A binder at this site faces a mixed chemical problem: acidic side chains, exposed backbone and hydrophobic groups lie close together on the target's helices, strands and loops. Burying the hydrophobic groups can pay, but any charge or amide covered along the way needs a partner to replace the water it loses.

The target is a bacterial DUF2442 domain-containing protein: MVKITHLEVLEPFQLHLVFDDGVEKIIDGTQFIGEDSFTKPLADPLYFKQVQIYKNGRGIYWSNDYDICPDNLRYYIHAIETRSLQTTQVA

The starting binder is a nanobody (VHH): QVQLVESGGGLVQAGGSLRLSCAASGIIFSKANLAWYRQDPGKQRALVARITTGGYTIYDDSVKGRFTISRDNAKNTVHLQMNSLKPEDTAVYYCNAFDLYSFQAYWGQGTQVTVSS

Structure prediction before any mutation:
């Protein structure tokens, strides 16, 4: 099970994530905007940027309790950008 | 099993129009948020437009009023009508589908749009 070690909101809706296996991803968060009470508020950039990592790195969440687990972010949700220096620093 | 196939790209003069189309197989579009992204040389892919399962639309500020995203669930297609094209709209455009329930994302192979002066 991967854990999230770093989260940063880039632009109003981009998620910059670092995982404990050294992989780095930039994910477009507008793909999570839906129509229900959990996903509709994500369309507000001020609300979206309030996202946090759980204490033990087991996911990201917003204050209305919408959350996304690390395995979805790492393995199932495709990144706009995945690469970078992490492939050369694993040791 | 899921395929997204873009069409409608090409070369057009500034001020002209193009209509991009994306056809899907192996996925139920009514359950997916659909989008068009673009990639400029040396840059990350950026959202151009998104249309949710309920028809809510999101546009990048640079294309508001010029581009229109639409979906046709009966034909399993999504379209991007691109009007008043500018040279800075030149990019590879990608069709994207995201299933909110499975968190699976699917991408087309991209279509080149080139806007000449």
């Amino acid at each position: 099970m991967v854990k999230i070690t770093h989260l940063e909101v880039l632009e109003p809706f981009q998620l910059h994530l670092v995982f404990d296996d050294g992989v780095e991803k930039i994910i477009d968060g507008t793909q999570f905007i839906g129509e229900d009470s959990f996903t509709k508020p994500l369309a507000d950039p001020l609300y979206f940027k309030q996202v946090q990592i759980y204490k033990n790195g087991r996911g990201i969440y917003w204050s209305n309790d919408y959350d996304i687990c690390p395995d979805n972010l790492r393995y199932y949700i495709h990144a706009i950008e995945t690469r970078s220096l992490q492939t050369t620093q694993v040791a | 099993q899921v395929q997204l196939v873009e069409s409608g790209g090409g070369l057009v003069q500034a001020g002209g129009s193009l209509r991009l189309s994306c056809a899907a197989s192996g996925i139920i579009f009514s359950k997916a948020n659909l989008a068009w992204y673009r990639q400029d040389p040396g840059k990350q892919r950026a959202l151009v437009a998104r249309i949710t399962t309920g028809g809510y639309t999101i546009y990048d500020d640079s294309v508001k009023g010029r581009f229109t995203i639409s979906r046709d669930n009966a034909k399993n297609t999504v379209h991007l009508q691109m009007n008043s094209l500018k040279p800075e709209d030149t990019a590879v455009y990608y069709c994207n589908a995201f299933d909110l329930y499975s968190f699976q994302a699917y991408w087309g192979q991209g279509t080149q749009v080139t806007v000449s002066s």

Every structure and binding outcome here is a computed prediction, and none comes from an experiment. Residues are numbered sequentially along each chain, without an antibody numbering scheme. Mutations are always in the binder, and each mutant is compared with the parent sequence, the best design up to that point.

Q: In CDR2 of the binder, T53 hydrogen-bonds to target E35. What does T53->H do?

A: Predicted affinity falls. The mutant has no reliable bound pose, so its contacts cannot be read. Histidine can donate a hydrogen bond too, but its ring may be too bulky to sit beside this target loop.

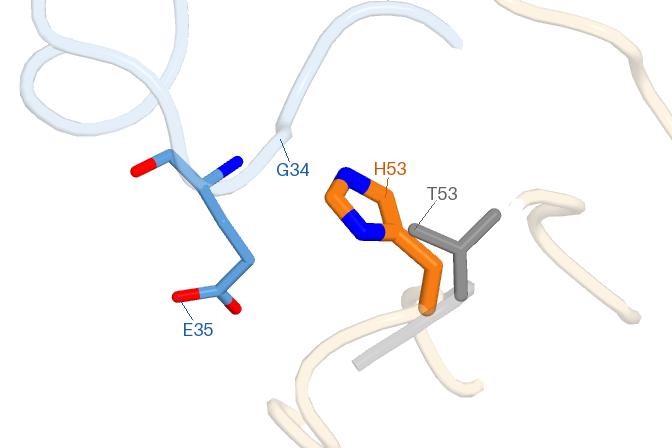
T53->H near target G34 and E35, with the old side chain in gray, the new one in orange and target residues in blue. Only one of the repeated predictions is pictured each time, with dashes for its possible hydrogen bonds; some don't hold up in repeat predictions, and the text doesn't count them.

Q: The binder's F103, in CDR3, rests against target F32, N72 and I77. How does F103->V fare?

A: It is disfavored by the calculation, and the binder's placement becomes uncertain. Valine is still hydrophobic, but is probably too short to cover the surface that the phenyl ring covers.

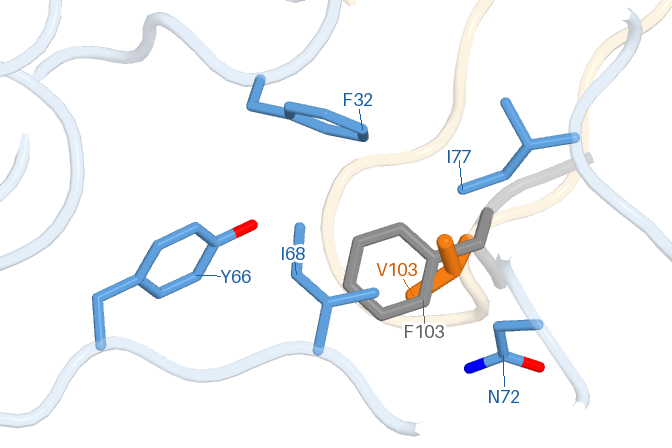
F103->V with target F32, Y66, I68, N72 and I77.

Q: Binder I58, in CDR2, lies against target T30. What follows from I58->L?

A: Computed binding goes down, and no dependable complex emerges. The two residues are isomers, so shape is the likely issue: isoleucine's branch next to the backbone may suit this spot better.

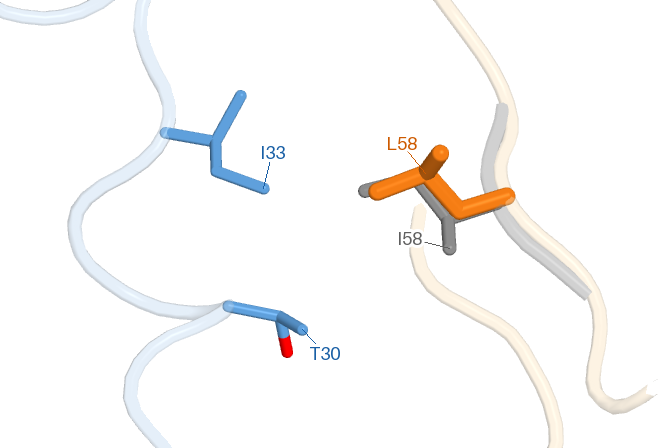
I58->L, overlaid on the parent's pose, with target T30 and I33.

Q: T52, also in the binder's CDR2, only grazes target I33 and E35. What happens with T52->H?

A: This mutant is predicted to bind worse, with no settled position on the target. A light contact need not mean spare room, and the ring may crowd the target loop or CDR2 itself.

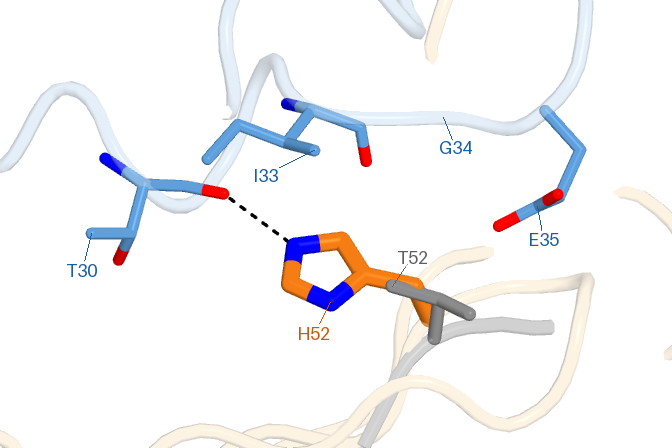
T52->H with target T30, I33, G34 and E35.

Q: The backbone of binder G54, in CDR2, hydrogen-bonds to target E35. What is the effect of G54->D?

A: Predicted affinity drops, and the model cannot place the binder with confidence. A carboxylate near E35 could be repelled, though adding any side chain might disturb a turn built on glycine.

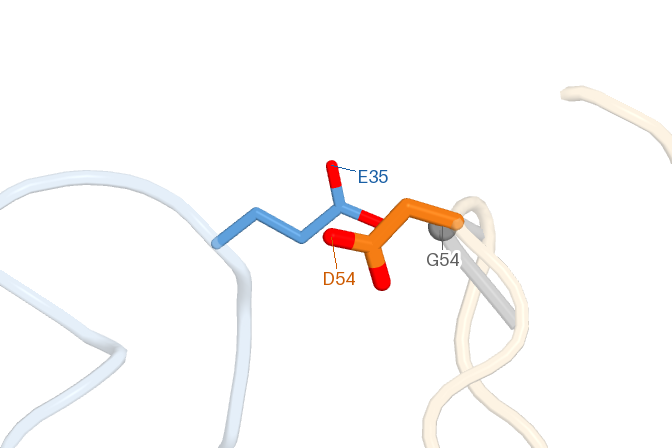
G54->D, overlaid on the parent's pose, with target E35.

Q: Binder R50, in CDR2, forms a salt bridge with target D28, hydrogen-bonds to T30 and lies along T30 and Q31. How does R50->Y compare?

A: The calculation disfavors it and yields no trustworthy pose. Tyrosine offers bulk and a hydroxyl but no positive charge, so the loss of the D28 salt bridge is a plausible cause.

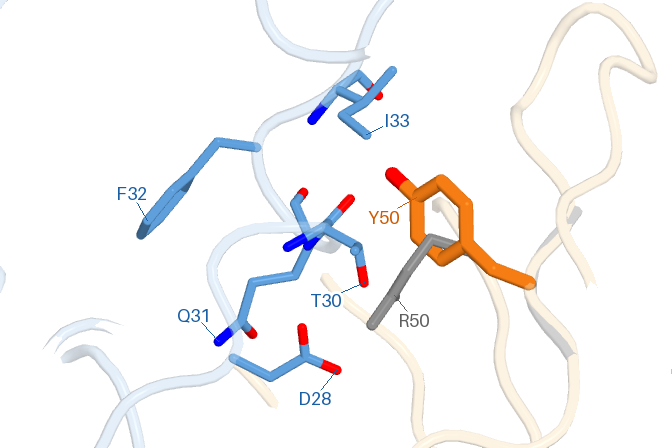
R50->Y, overlaid on the parent's pose, with target D28, T30, Q31, F32 and I33.

Q: In the binder's CDR3, F98 presses against target Q31, F32 and I77. What does F98->G do?

A: Computed binding decreases, and the bound arrangement is left unresolved. Removing the ring probably opens a gap over F32 and I77, and glycine may loosen the base of CDR3 as well.

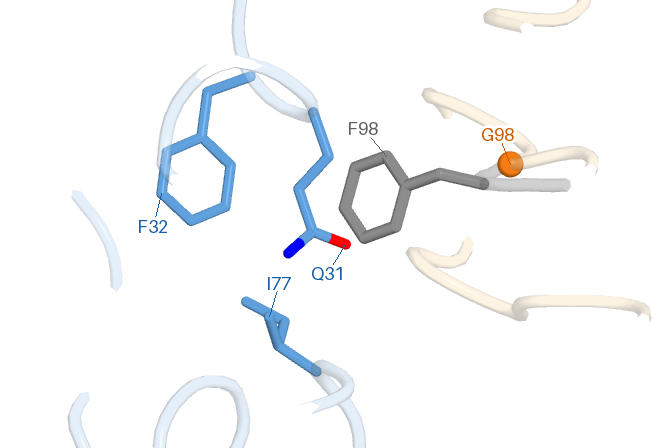
F98->G with target Q31, F32 and I77.

Q: Binder G54 reaches target E35 through a backbone hydrogen bond. What happens with G54->R?

A: The mutant is predicted to bind worse and lacks a credible pose. Since both charges are disfavored here, repulsion alone is a poor explanation. The turn more likely depends on glycine's small size or backbone freedom.

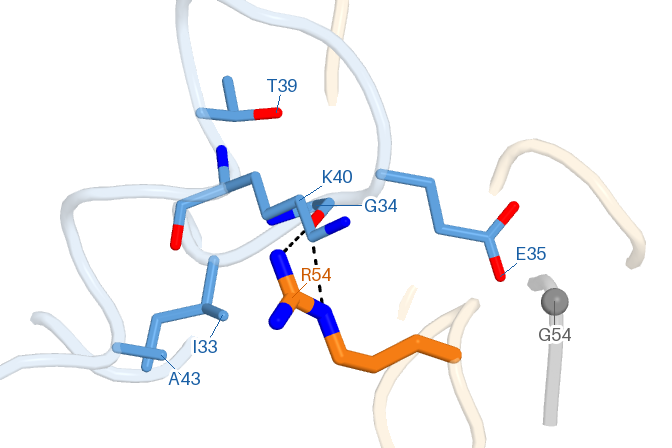
G54->R with target I33, G34, E35, T39, K40 and A43.

Q: Binder T53 hydrogen-bonds to target E35, while L100, in CDR3, touches target F32. What comes of T53->N + L100->P?

A: Predicted affinity rises, and this mutant becomes the parent sequence. N53 lies against target G34 and hydrogen-bonds to the backbone of E35. P100 keeps the F32 contact, and its backbone hydrogen-bonds to target Y66. Elsewhere, the backbone of binder R45 gains a hydrogen bond to target H78, and binder Y101 settles against target D36 and T39. The hydrogen bonds from binder Y37 to target D28 and from binder G54 to target E35 disappear. Proline may stiffen CDR3 in a useful shape, and asparagine may suit the exposed backbone, but the pair does not reveal which mutation deserves credit.

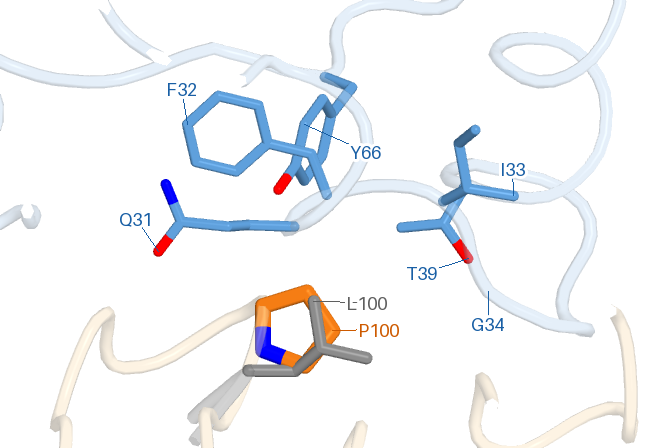
L100->P with target Q31, F32, I33, G34, T39 and Y66.

Q: The binder's L34, in CDR1, has no persistent contact with the target. What does L34->M do?

A: It is favored by the calculation and joins the parent sequence. M34 makes no lasting target contact either, so the interface does not explain the gain. A change in the nanobody's internal packing is one possibility.

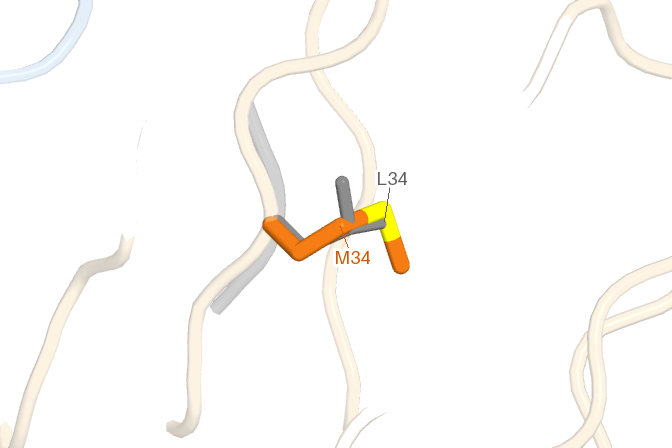
L34->M, with no target residue close enough to be drawn.

Q: Binder F98 contacts target Q31, F32 and I77, and binder F103 now contacts target F32, Y66, I68, N72 and I77. How does F98->Y + F103->L fare?

A: Computed binding goes down sharply, with no reliable complex to inspect. Tyrosine may push a hydroxyl into a snug space, while leaucine gives up a flat aromatic face. Either or both could be responsible.

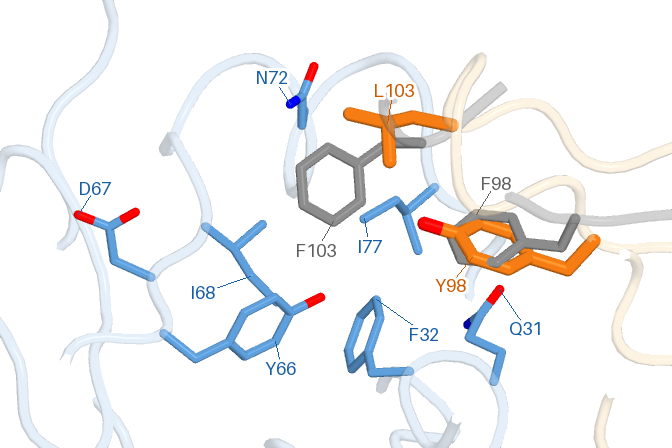
F98->Y + F103->L with target Q31, F32, Y66, D67, I68, N72 and I77.

Q: Binder P100 sits against target F32, and its backbone hydrogen-bonds to target Y66. What follows from P100->G?

A: The mutant is predicted to bind much worse, and its docking is uncertain. Glycine could still make the backbone bond, but it has neither proline's rigidity nor the hydrophobic surface that proline and leucine both offer F32. These losses probably matter.

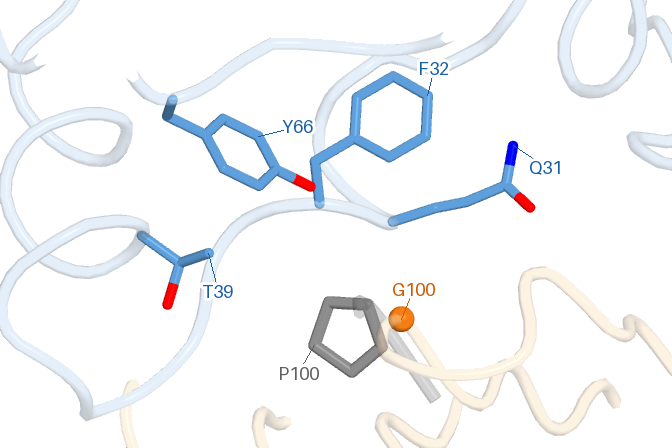
P100->G with target Q31, F32, T39 and Y66.

Q: Binder R50 pairs with target D28 and contacts T30 and Q31, while binder F103 covers target F32, Y66, I68, N72 and I77. What is the effect of R50->Q + F103->Y?

A: Predicted affinity falls steeply, and no convincing pose remains. Glutamine cannot form the salt bridge, and tyrosine brings a hydroxyl to a largely hydrophobic patch. Both are plausible costs, and this mutant cannot separate them.

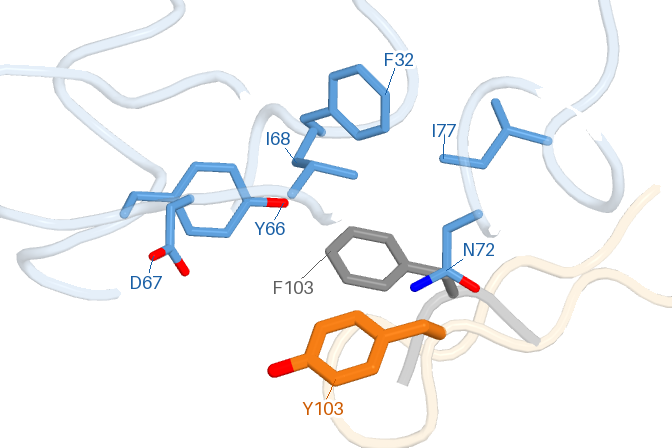
F103->Y, overlaid on the parent's pose, with target F32, Y66, D67, I68, N72 and I77.

Q: Binder I58 rests on target T30. What happens with I58->D?

A: The calculation strongly disfavors it and cannot fix the binder's position. Aspartate replaces a nonpolar contact with a charge that is costly to shield from water. Together with the leucine result, this suggests that both hydrophobicity and shape count here.

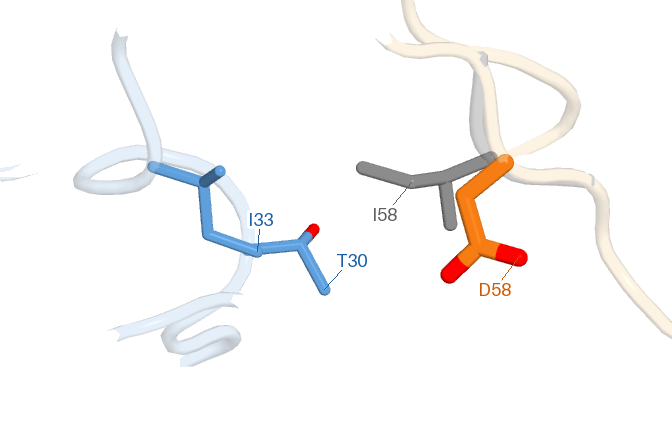
I58->D, overlaid on the parent's pose, with target T30 and I33.

Q: The ring of binder F103 meets target F32, Y66, I68, N72 and I77. What does F103->N do?

A: Computed binding drops a long way, leaving no well-defined pose. A small polar amide is probably a poor cover for this patch. As with valine, the likely loss is a broad nonpolar face.

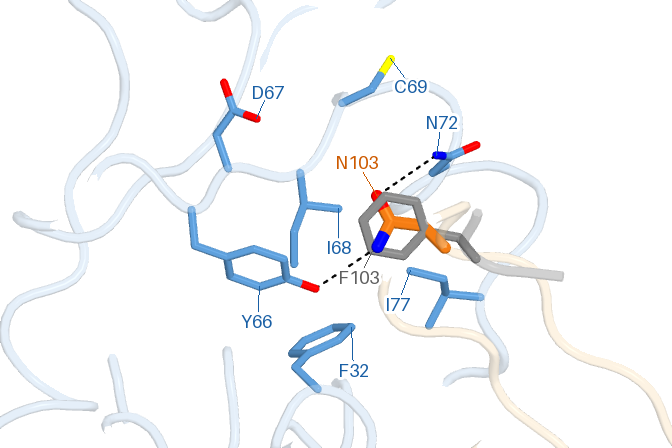
F103->N with target F32, Y66, D67, I68, C69, N72 and I77.

Q: In the binder's CDR3, Y101 hydrogen-bonds to target D36 and lies against D36, F38, T39 and Y66. How does Y101->R compare?

A: Predicted affinity rises greatly, and the mutation is carried into the parent sequence. R101 forms a salt bridge with target D36 and stays against F38, while giving up the T39 and Y66 contacts. Pairing with the aspartate's charge appears to be worth more than tyrosine's wider coverage.

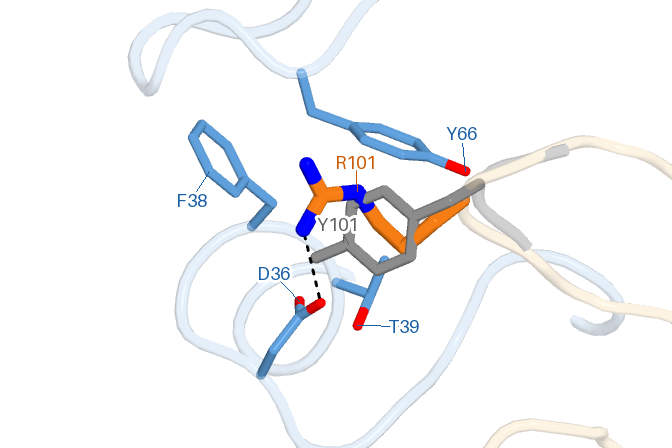
Y101->R with target D36, F38, T39 and Y66.

Q: Binder N53 hydrogen-bonds to the backbone of target E35, and binder R101 pairs with target D36 and touches F38. What comes of N53->T + R101->Y?

A: This mutant is predicted to bind far worse, so the parent sequence stands. T53 only brushes target G34 and E35. Y101 hydrogen-bonds to target D36 and contacts D36, T39 and Y66, while binder P100 loses a contact with T39. Given the previous mutant, losing the salt bridge probably explains much of the drop. The share due to position 53 is unknown.

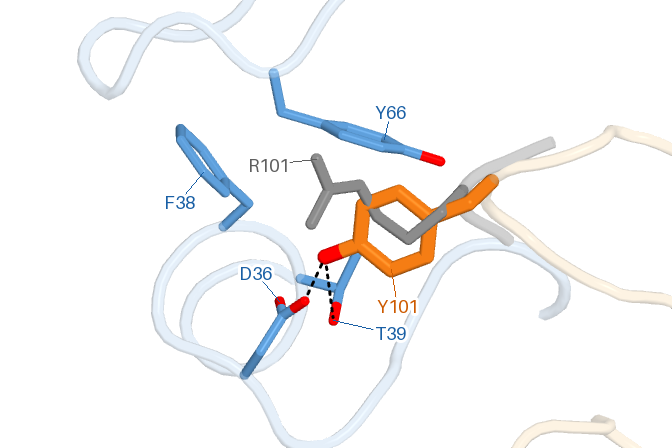
R101->Y with target D36, F38, T39 and Y66.

Q: The binder's N33, in CDR1, hydrogen-bonds to the backbone of target Q31 and I33. What does N33->T do?

A: Computed binding goes down markedly, and the parent sequence is kept. T33 makes only glancing contact with target I33. In CDR2, binder N53 now rests against target E35 without its hydrogen bond to the backbone, binder T52 gains a hydrogen bond to E35, and binder Y56 touches target A43. These new contacts apparently do not compensate. Asparagine's amide can both donate and accept hydrogen bonds to backbone, at a reach that threonine's hydroxyl probably lacks.

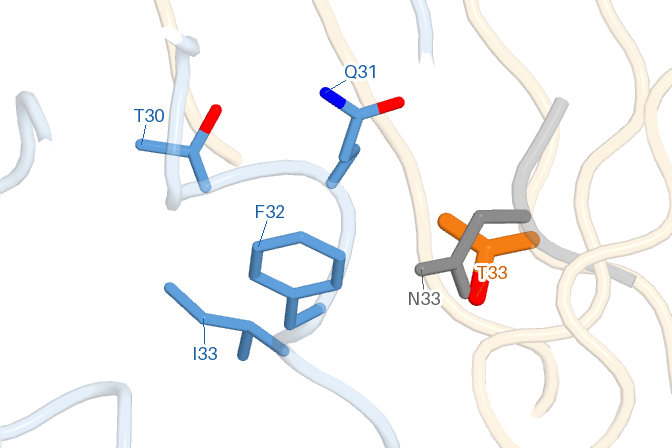
N33->T with target T30, Q31, F32 and I33.

The best design overall carries L34->M + T53->N + L100->P + Y101->R. It has a confidently modelled interface and is predicted to bind far better than the starting nanobody.

Its sequence is: QVQLVESGGGLVQAGGSLRLSCAASGIIFSKANMAWYRQDPGKQRALVARITNGGYTIYDDSVKGRFTISRDNAKNTVHLQMNSLKPEDTAVYYCNAFDPRSFQAYWGQGTQVTVSS

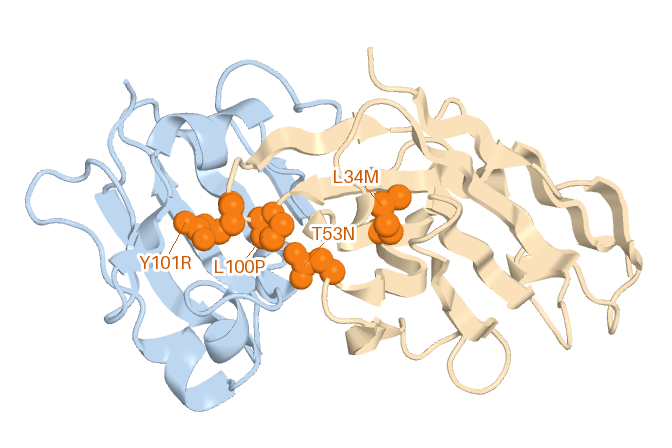
The whole final complex, with the target in pale blue, the binder in pale orange and the side chains that differ from the start as orange spheres.

For this target, the predictions favor a hydrophobic center flanked by charge pairs. Phenylalanines at binder positions 98 and 103 cover target F32 and I77, with F103 extending to Y66, I68 and N72. Proline at binder position 100 adds to the cover on F32 and bonds to Y66 through its backbone. Arginines at binder positions 50 and 101 meet target D28 and D36, and the one at 101 gives the largest predicted gain from a single mutation.

The calculations also favor asparagine at binder position 33, facing the backbone of target Q31 and I33. Binder N53 plays a similar part at target E35, though its benefit is never isolated. Isoleucine at binder position 58 suits target T30, and methionine at binder position 34 is favored without steady target contact. The binder's framework contributes Y37, R45 and W107 around target H78.

The changes to avoid, on these predictions, are smaller or more polar replacements for the phenylalanines, glycine at binder position 100, neutral substitutes for either arginine, threonine at 33, and leucine or aspartate at 58. In CDR2, histidine at 52 or 53 and a charged side chain in place of G54 are also disfavored.